The target is a conjugal transfer protein from Enterobacterales.

Target sequence: MKKYLSVTLMALSISIYSIPTKAADPCQPVLCMWGLVATGSVQDGCSGSVNNYFSQISFKHGKFSASRTEKKRRGWLTNNCPSASPAYVDKIQNKFGRLRFF

Starting minibinder sequence: QSIKEIMRMMLAEAKSSKQMARFMLAYFAGDEEDIDEGKIKVPKPPPGSPMSMFFQYMAQAYARDDKEAIEEMKREAEKLIEALKELLA

Folding the sequences together gives this model.
């Protein structure tokens, strides 16, 4: 894990404790949206990713476009986390990608 | 937070910000002619804002397939849409 945990904790534990807590995993959006699918709850620290995901909406001639919205949300997930399993991204997008609120 | 309270707070925010009111109406009704991808800036609601609370309510209701929560959300959203149309008229 690049998060410096196994090696840096043993050698540089004081330095790790002084690292700012806002070092975000670029895959946090996928992890947060998948956690929502899997648990039914927005987990602690995930409200920002959830807000960013659902704030991505697209319109065509002033009308909500589910297909453009799905593509915009999907692209945002995959651009942030290119290593994400397509199966997890598909499950997120099948549930939420086209969603407005009804 | 109840969906009724979230919608009340959203309307209050819309009354203080015309940009937010137009975004909410476009989001909920999907028929605002003034919205295209470049004309109205889509805001990122801060954590704890009424829109953020709405996104969390909606996301959890759909994730859980909570049909009662979804139905109540739809009813309250219809009331918000009417109020927003009056506000922006």
């Amino acid at each position: 894990m690049k998060k410096y945990l196994s090696v840096t904790l043993m050698a540089l534990s004081i330095s790790i404790y002084s690292i700012p807590t806002k070092a975000a995993d670029p895959c946090q959006p996928v992890l947060c949206m998948w956690g929502l699918v899997a648990t039914g709850s927005v987990q602690d620290g995930c409200s920002g990713s959830v807000n960013n995901y659902f704030s991505q909406i697209s319109f065509k001639h002033g009308k909500f476009s589910a297909s453009r919205t799905e593509k915009k949300r999907r692209g945002w997930l995959t651009n942030n986390c290119p290593s994400a399993s397509p199966a997890y991204v598909d499950k997120i997008q099948n549930k939420f990608g086209r969603l407005r609120f009804f | 937070q109840s969906i009724k309270e979230i919608m009340r707070m959203m309307l209050a925010e819309a009354k203080s910000s015309k940009q937010m009111a137009r975004f909410m109406l476009a989001y909920f009704a999907g028929d605002e002619e003034d919205i295209d991808e470049g004309k109205i800036k889509v805001p990122k609601p801060p954590p704890g804002s009424p829109m953020s609370m709405f996104f969390q309510y909606m996301a959890q209701a759909y994730a859980r397939d909570d049909k009662e929560a979804i139905e109540e959300m739809k009813r309250e959203a219809e009331k918000l849409i009417e109020a927003l149309k009056e506000l922006l008229a």

All structures and binding outcomes here are computed predictions, with no experimental measurements behind them.

## Variant 1: Gln60

It seems that mutating binder glutamine 60 to arginine was favorable to predicted binding. Gln60, in helix 3, had rested against the target's Ser41 and Val42 and hydrogen-bonded to the Val42 backbone, whereas arginine only grazed target Gly40. Losing those contacts does not explain the improvement, but this variant became the current lead.

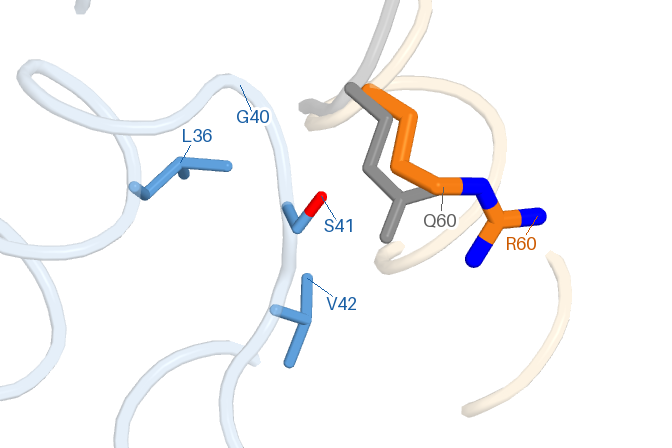
Binder glutamine 60 (gray) to arginine (orange), with target Leu36, Gly40, Ser41 and Val42 in blue. Throughout, dashed lines are the polar contacts of just the one model drawn; the text follows the consensus of the predictions, so the two can differ.

## Variant 2: Tyr27, Asp31, Tyr62 and Ala63

The way I see it, changing tyrosine 27 to isoleucine, aspartate 31 to valine, tyrosine 62 to alanine and alanine 63 to arginine was a large loss for predicted binding. The binder could no longer be placed reliably on the target.

In the lead, Tyr27 had contacted target Ile57, Arg100 and Phe101, Tyr62 had met target Leu99 and Phe101, and Asp31 had been peripheral. Ala63 had sat against target Leu36 and Gly40. Removing two rings or crowding that small site with arginine could have hurt, but the effects were not separable. None was kept.

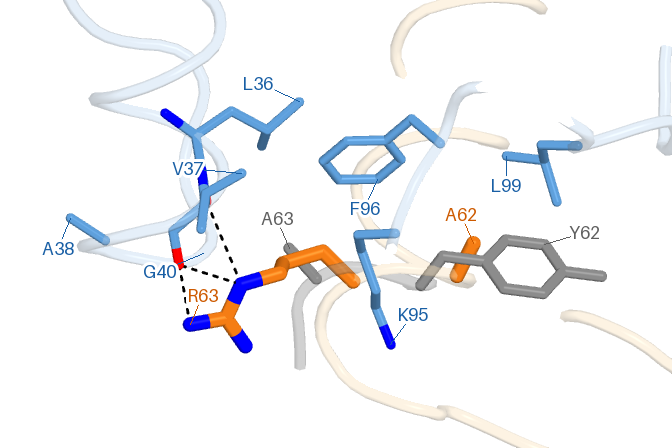
Binder alanine 63 to arginine and tyrosine 62 to alanine, near target Leu36, Gly40, Phe96 and Leu99.

## Variant 3: Tyr27

The tyrosine 27 to phenylalanine variant was predicted to bind less tightly than the current lead. This helix 2 ring still reached target Ile57 and Phe101, but its packing and hydrogen bonds with target Arg100 disappeared. Since the two side chains differ only by a hydroxyl, I suspect that group helped anchor the ring to the Arg100 backbone. Binder Ala63 gained a contact with target Phe96, but tyrosine stayed.

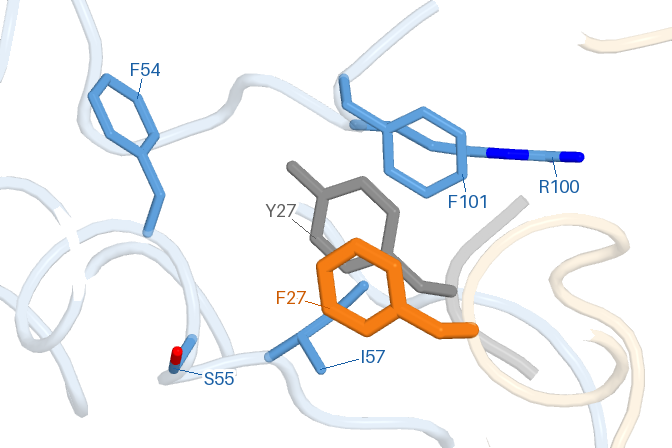
Binder tyrosine 27 to phenylalanine, with target Ile57, Arg100 and Phe101.

## Variant 4: Phe28

Placed in the current lead, phenylalanine 28 to leucine appeared favorable to modelled binding. Leucine preserved the contact from helix 2 to target Phe101 and added a hydrogen bond from its backbone to target Arg100. Next door, binder Tyr27 picked up target Phe54. The smaller hydrophobic side chain may have let the helix settle closer, and it was carried forward.

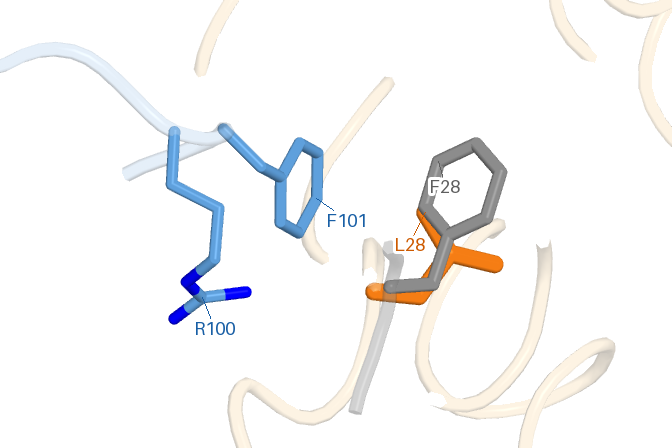
Binder phenylalanine 28 to leucine, beside target Arg100 and Phe101.

## Variant 5: Phe23, Glu32, Pro45 and Met58

I read the combination of phenylalanine 23 to serine, glutamate 32 to tyrosine, proline 45 to leucine and methionine 58 to isoleucine as a loss for predicted binding. Position 23 let go of target Ser55, and position 45 lost its backbone hydrogen bond to target Asn51. Tyr32 kept the backbone pairing with target Gly62, and Ile58 still met target Phe54 and Phe101. Binder Ala26 also separated from target Phe59. The contacts cast suspicion on positions 23 and 45 without isolating either, and the set was dropped.

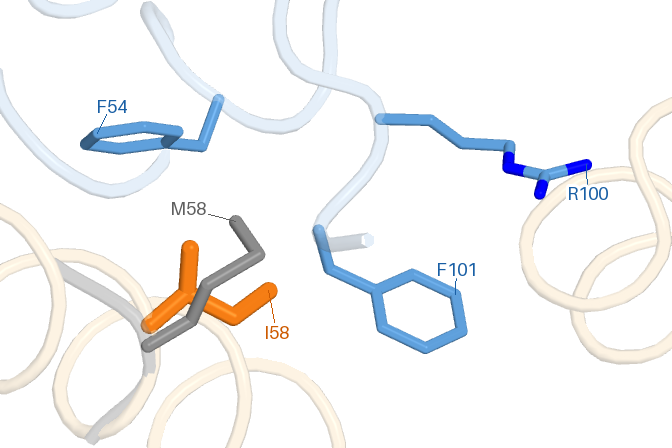
Binder methionine 58 to isoleucine, with target Phe54, Arg100 and Phe101.

## Variant 6: Leu28

With leucine 28 changed to lysine, the binder was predicted to hold the target far less tightly than the current lead. Leucine's contact with target Phe101 and backbone bond to target Arg100 gave way to a glancing approach to Arg100, and the whole binder sat differently. A positive charge probably fits poorly between an aromatic ring and an arginine. Leucine stayed.

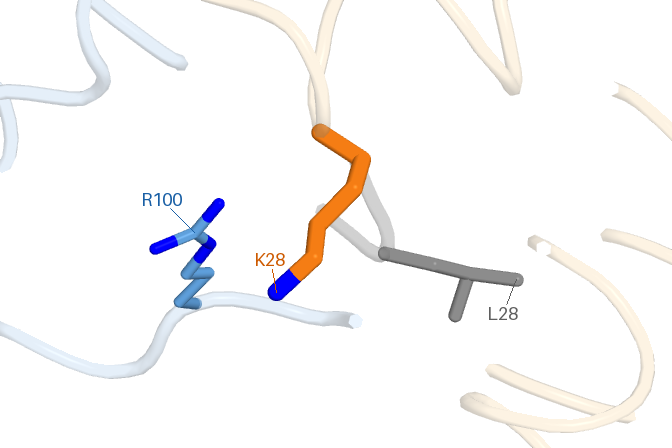
Binder leucine 28 to lysine near target Arg100, with the old binder overlaid on the new pose.

## Variant 7: Phe23

It seems that phenylalanine 23 to histidine was strongly unfavorable to computed binding. Phe23, in helix 2, had leaned on target Ser55, while histidine found no lasting partner. Binder Ala26 lost target Phe59, as it had in the variant containing Ser23, and new contacts elsewhere did not compensate. A hydrophobic ring here may help seat the helix in a way polar residues cannot. The lead was unchanged.

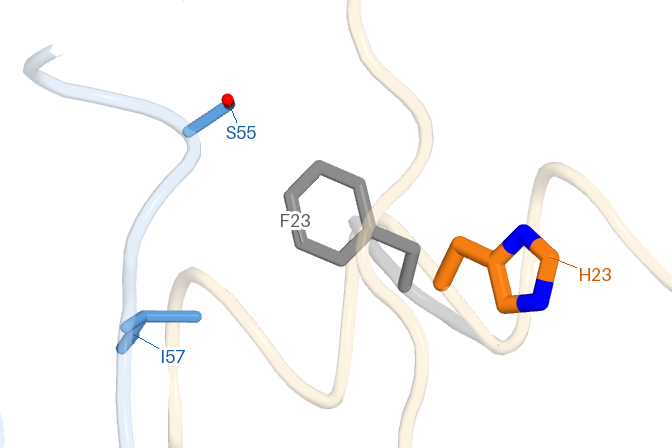
Binder phenylalanine 23 to histidine, with target Ser55 and Ile57.

## Variant 8: Pro47

The way I see it, proline 47 to leucine was a gain for predicted binding. This loop proline had made no consistent contact, but leucine lay against Ser47 and Gly48 in a target helix. Such small residues leave a shallow surface that a longer nonpolar side chain can plausibly cover. Binder Gln56 also gained a hydrogen bond to the target's Ser47 backbone and a contact with its Val50, although binder Phe23 left target Ser55. Leu47 joined the lead.

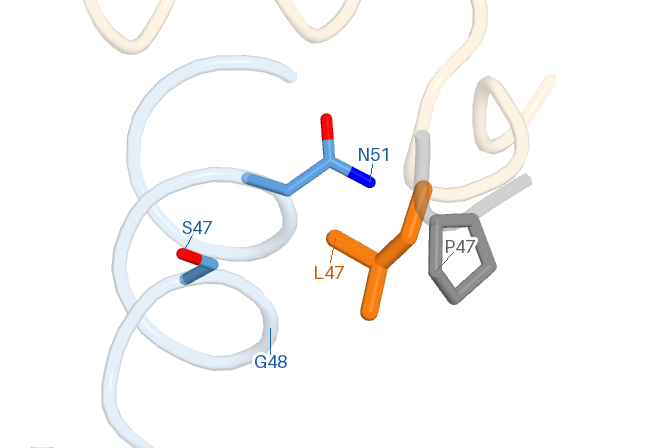
Binder proline 47 to leucine, with target Ser47, Gly48 and Asn51.

## Variant 9: Glu37

The glutamate 37 to lysine variant was predicted to bind about as tightly as the current lead. The loop glutamate had only skimmed target Phe59, Lys60 and Arg68, and lysine made no stable contact, though binder Glu32 and Asp36 now met target Phe59. Position 37 was probably too peripheral for the charge reversal to matter. Glutamate was retained.

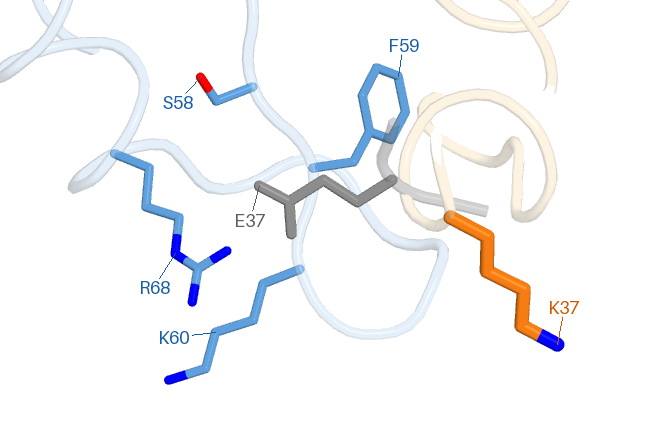
Binder glutamate 37 to lysine, near target Phe59, Lys60 and Arg68.

## Variant 10: Ile70

In the current lead, isoleucine 70 to valine looked inconsequential for modelled binding. Neither side chain at this helix 4 position engaged the target consistently, so trimming one carbon presumably cost little. A salt bridge appeared between binder Asp65 and target Lys95 without evident benefit, and the mutation was not kept.

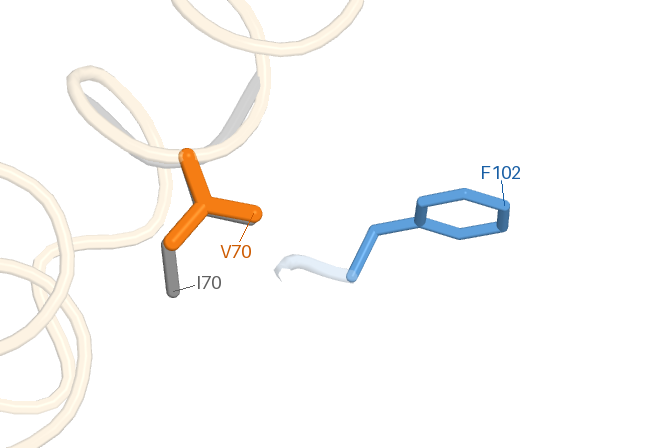
Binder isoleucine 70 to valine, with target Phe102.

## Variant 11: Leu47

I count leucine 47 to valine as a loss for predicted binding. Valine still touched target Ser47 but no longer covered Gly48, and binder Gln56 lost the contacts with target Ser47 and Val50 that had arrived with leucine. That suggests reach mattered here as well as hydrophobicity, since valine is shorter and branches close to the backbone. Leucine remained.

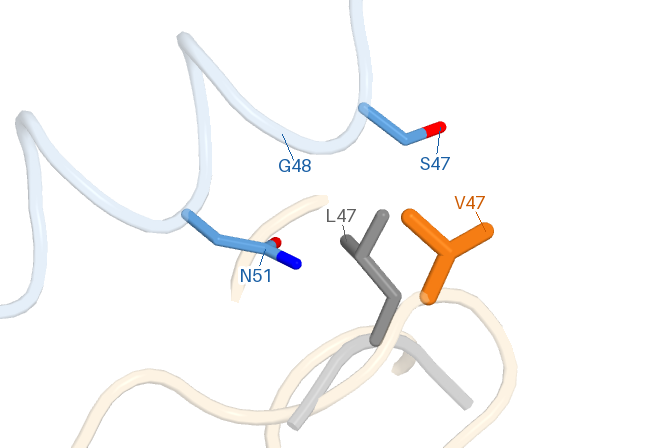
Binder leucine 47 to valine, with target Ser47, Gly48 and Asn51.

## Variant 12: Tyr62

Changing tyrosine 62 to isoleucine gave about the same predicted affinity as the current lead. From helix 3, tyrosine had contacted target Leu99, Phe101 and Phe102 and hydrogen-bonded to the backbones of the latter two. Isoleucine lacked those bonds and sat against target Phe96 and Leu99, while binder Asp36 gained contacts with target Phe59 and Lys60. The new contacts may have offset the old ones, so tyrosine looked replaceable, though the lead kept it.

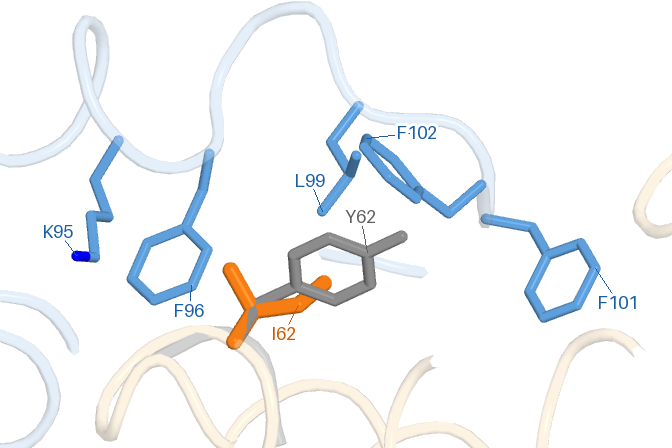
Binder tyrosine 62 to isoleucine, among target Phe96, Leu99, Phe101 and Phe102.

## Variant 13: Leu28

It seems that leucine 28 to lysine, now in the lead carrying Leu47, was strongly unfavorable to predicted binding. Lysine retained the backbone hydrogen bond to target Arg100 and reached target Phe102, but it placed its positive charge close to that arginine. Binder Tyr27 also lost its interactions with target Phe54 and Arg73. Both lysine variants fit the idea that this site disfavors a cation, and the mutation was dropped.

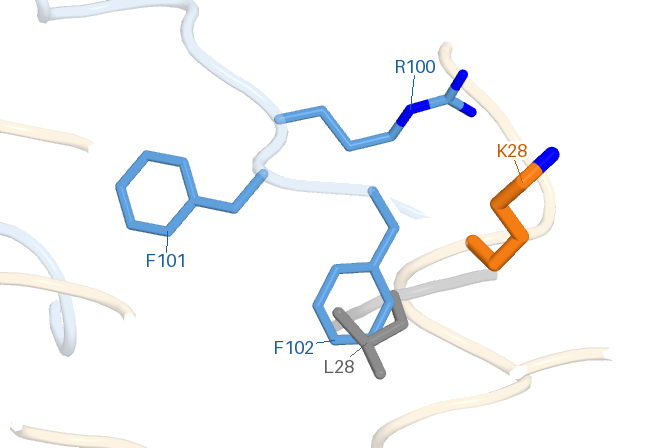
Binder leucine 28 to lysine, with target Arg100, Phe101 and Phe102.

## Variant 14: Leu47

To my eye, leucine 47 to glycine was a loss for computed binding. Without a side chain, the position no longer held target Ser47 and Gly48, and glycine may also have loosened the loop. Proline, valine and glycine had all trailed leucine, which alone covered both target residues and stayed in the lead.

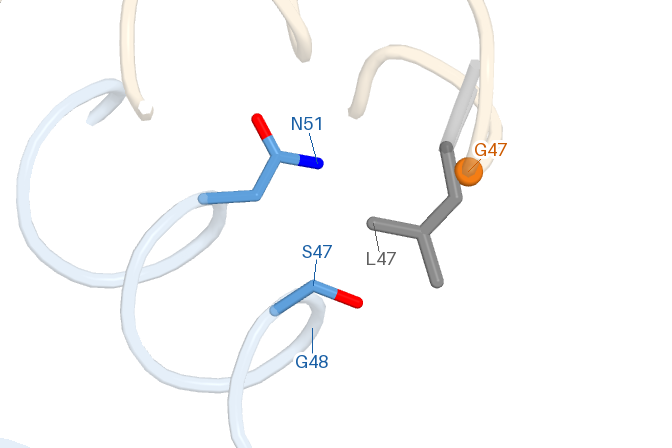
Binder leucine 47 to glycine, with target Ser47, Gly48 and Asn51.

## Variant 15: Arg64

The arginine 64 to serine variant was expected to bind about as tightly as the current lead. Arginine, in helix 3, had lain against target Gly40 and hydrogen-bonded to its backbone, whereas serine hardly reached it. A bond at the rim of an interface competes with water, which may be why losing it mattered so little. Arginine stayed.

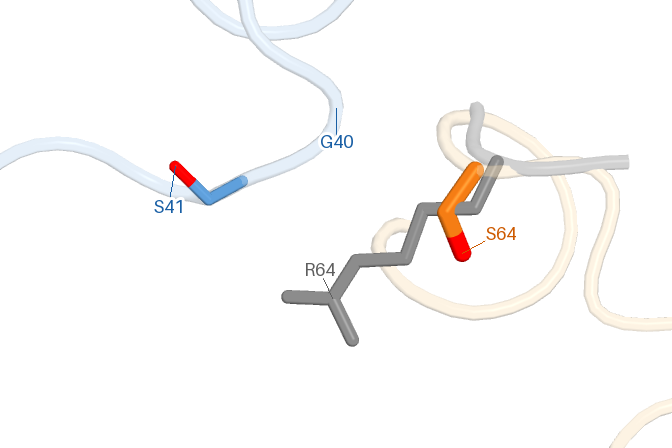
Binder arginine 64 to serine, beside target Gly40 and Ser41.

## Variant 16: Leu28, Asp34, Pro45 and Lys74

Together, leucine 28 to phenylalanine, aspartate 34 to glycine, proline 45 to phenylalanine and lysine 74 to isoleucine appeared favorable to predicted binding. Phe28 kept the backbone bond to target Arg100 and contacted target Phe101, which Leu28 had by then ceased to do. In helix 4, Ile74 met target Phe101 and Phe102, where lysine had met only Phe102. Position 34 stayed off the interface, and position 45 kept its backbone bond to target Asn51.

Better hydrophobic enclosure of target Phe101 is a plausible explanation, but no single mutation can take the credit, especially as leucine had earlier beaten phenylalanine at position 28. All four were carried forward.

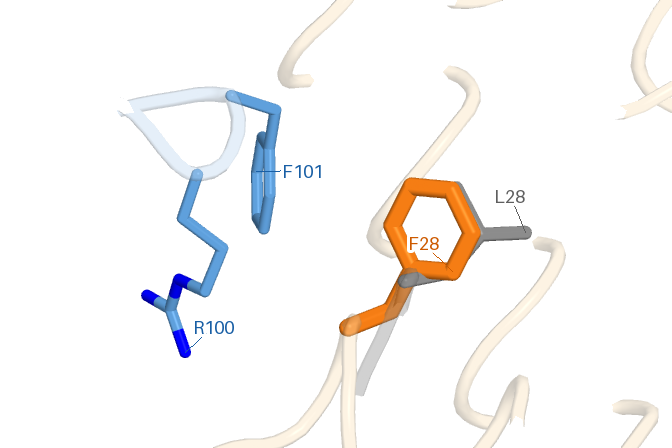
Binder leucine 28 to phenylalanine, with target Arg100 and Phe101.

## Variant 17: Phe55

The way I see it, phenylalanine 55 to histidine was a large loss for predicted binding. The helix 3 phenylalanine had pressed against target Phe54 and Ser55, while histidine merely brushed target Asn51. The binder moved on the target, its Ser52 losing a hydrogen bond to target Asn51 and its Gln56 losing target Val50. A smaller, more polar ring probably could not hold this hydrophobic patch, and it was not kept.

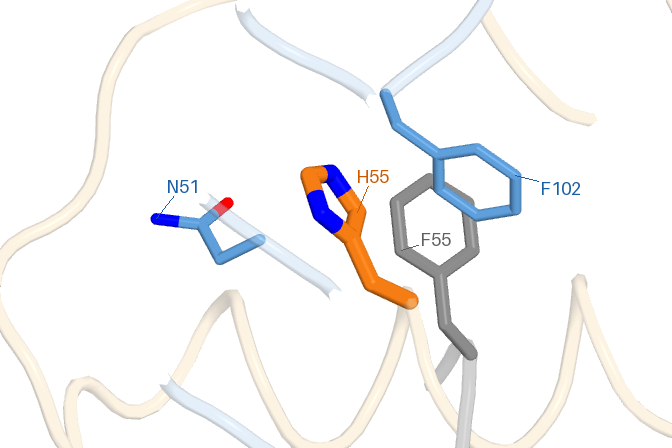
Binder phenylalanine 55 to histidine, with target Asn51 and Phe102 and the old binder overlaid on the new pose.

## The best design and what the target favors

Variant 16 was the best overall, with a confidently modelled interface and far better predicted binding than the start. It differed from the start by Gly34, Phe45, Leu47, Arg60 and Ile74.

Final sequence: QSIKEIMRMMLAEAKSSKQMARFMLAYFAGDEEGIDEGKIKVPKFPLGSPMSMFFQYMARAYARDDKEAIEEMIREAEKLIEALKELLA

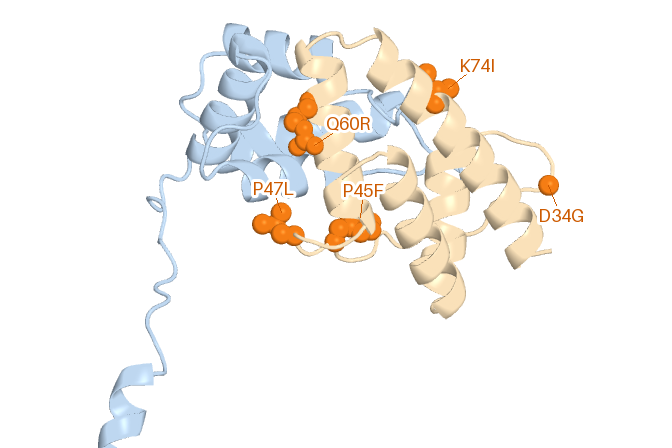
The final complex, with the target pale blue, the binder pale orange and side chains that differ from the start as orange spheres.

The predictions favor a hydrophobic face against the target's Phe54, Leu99 and Phe101, supplied here by binder Phe54, Phe55, Met58, Ala59 and Tyr62 in helix 3, with Met73, Ile74 and Ala77 in helix 4. Position 55 prefers phenylalanine to histidine, while 62 accepts tyrosine or isoleucine. In helix 2, they favor phenylalanine at 23, a tyrosine at 27 that can hydrogen-bond to the target's Arg100 backbone, and leucine or phenylalanine at 28. Loop position 47 does best with leucine, long enough to cover target Ser47 and Gly48.

Binder positions 37, 64 and 70 tolerated the substitutions tried. The changes to avoid, by these predictions, are a positive charge at 28 beside target Arg100, histidine at 23 or 55, removal of the Tyr27 hydroxyl and a shorter side chain at 47.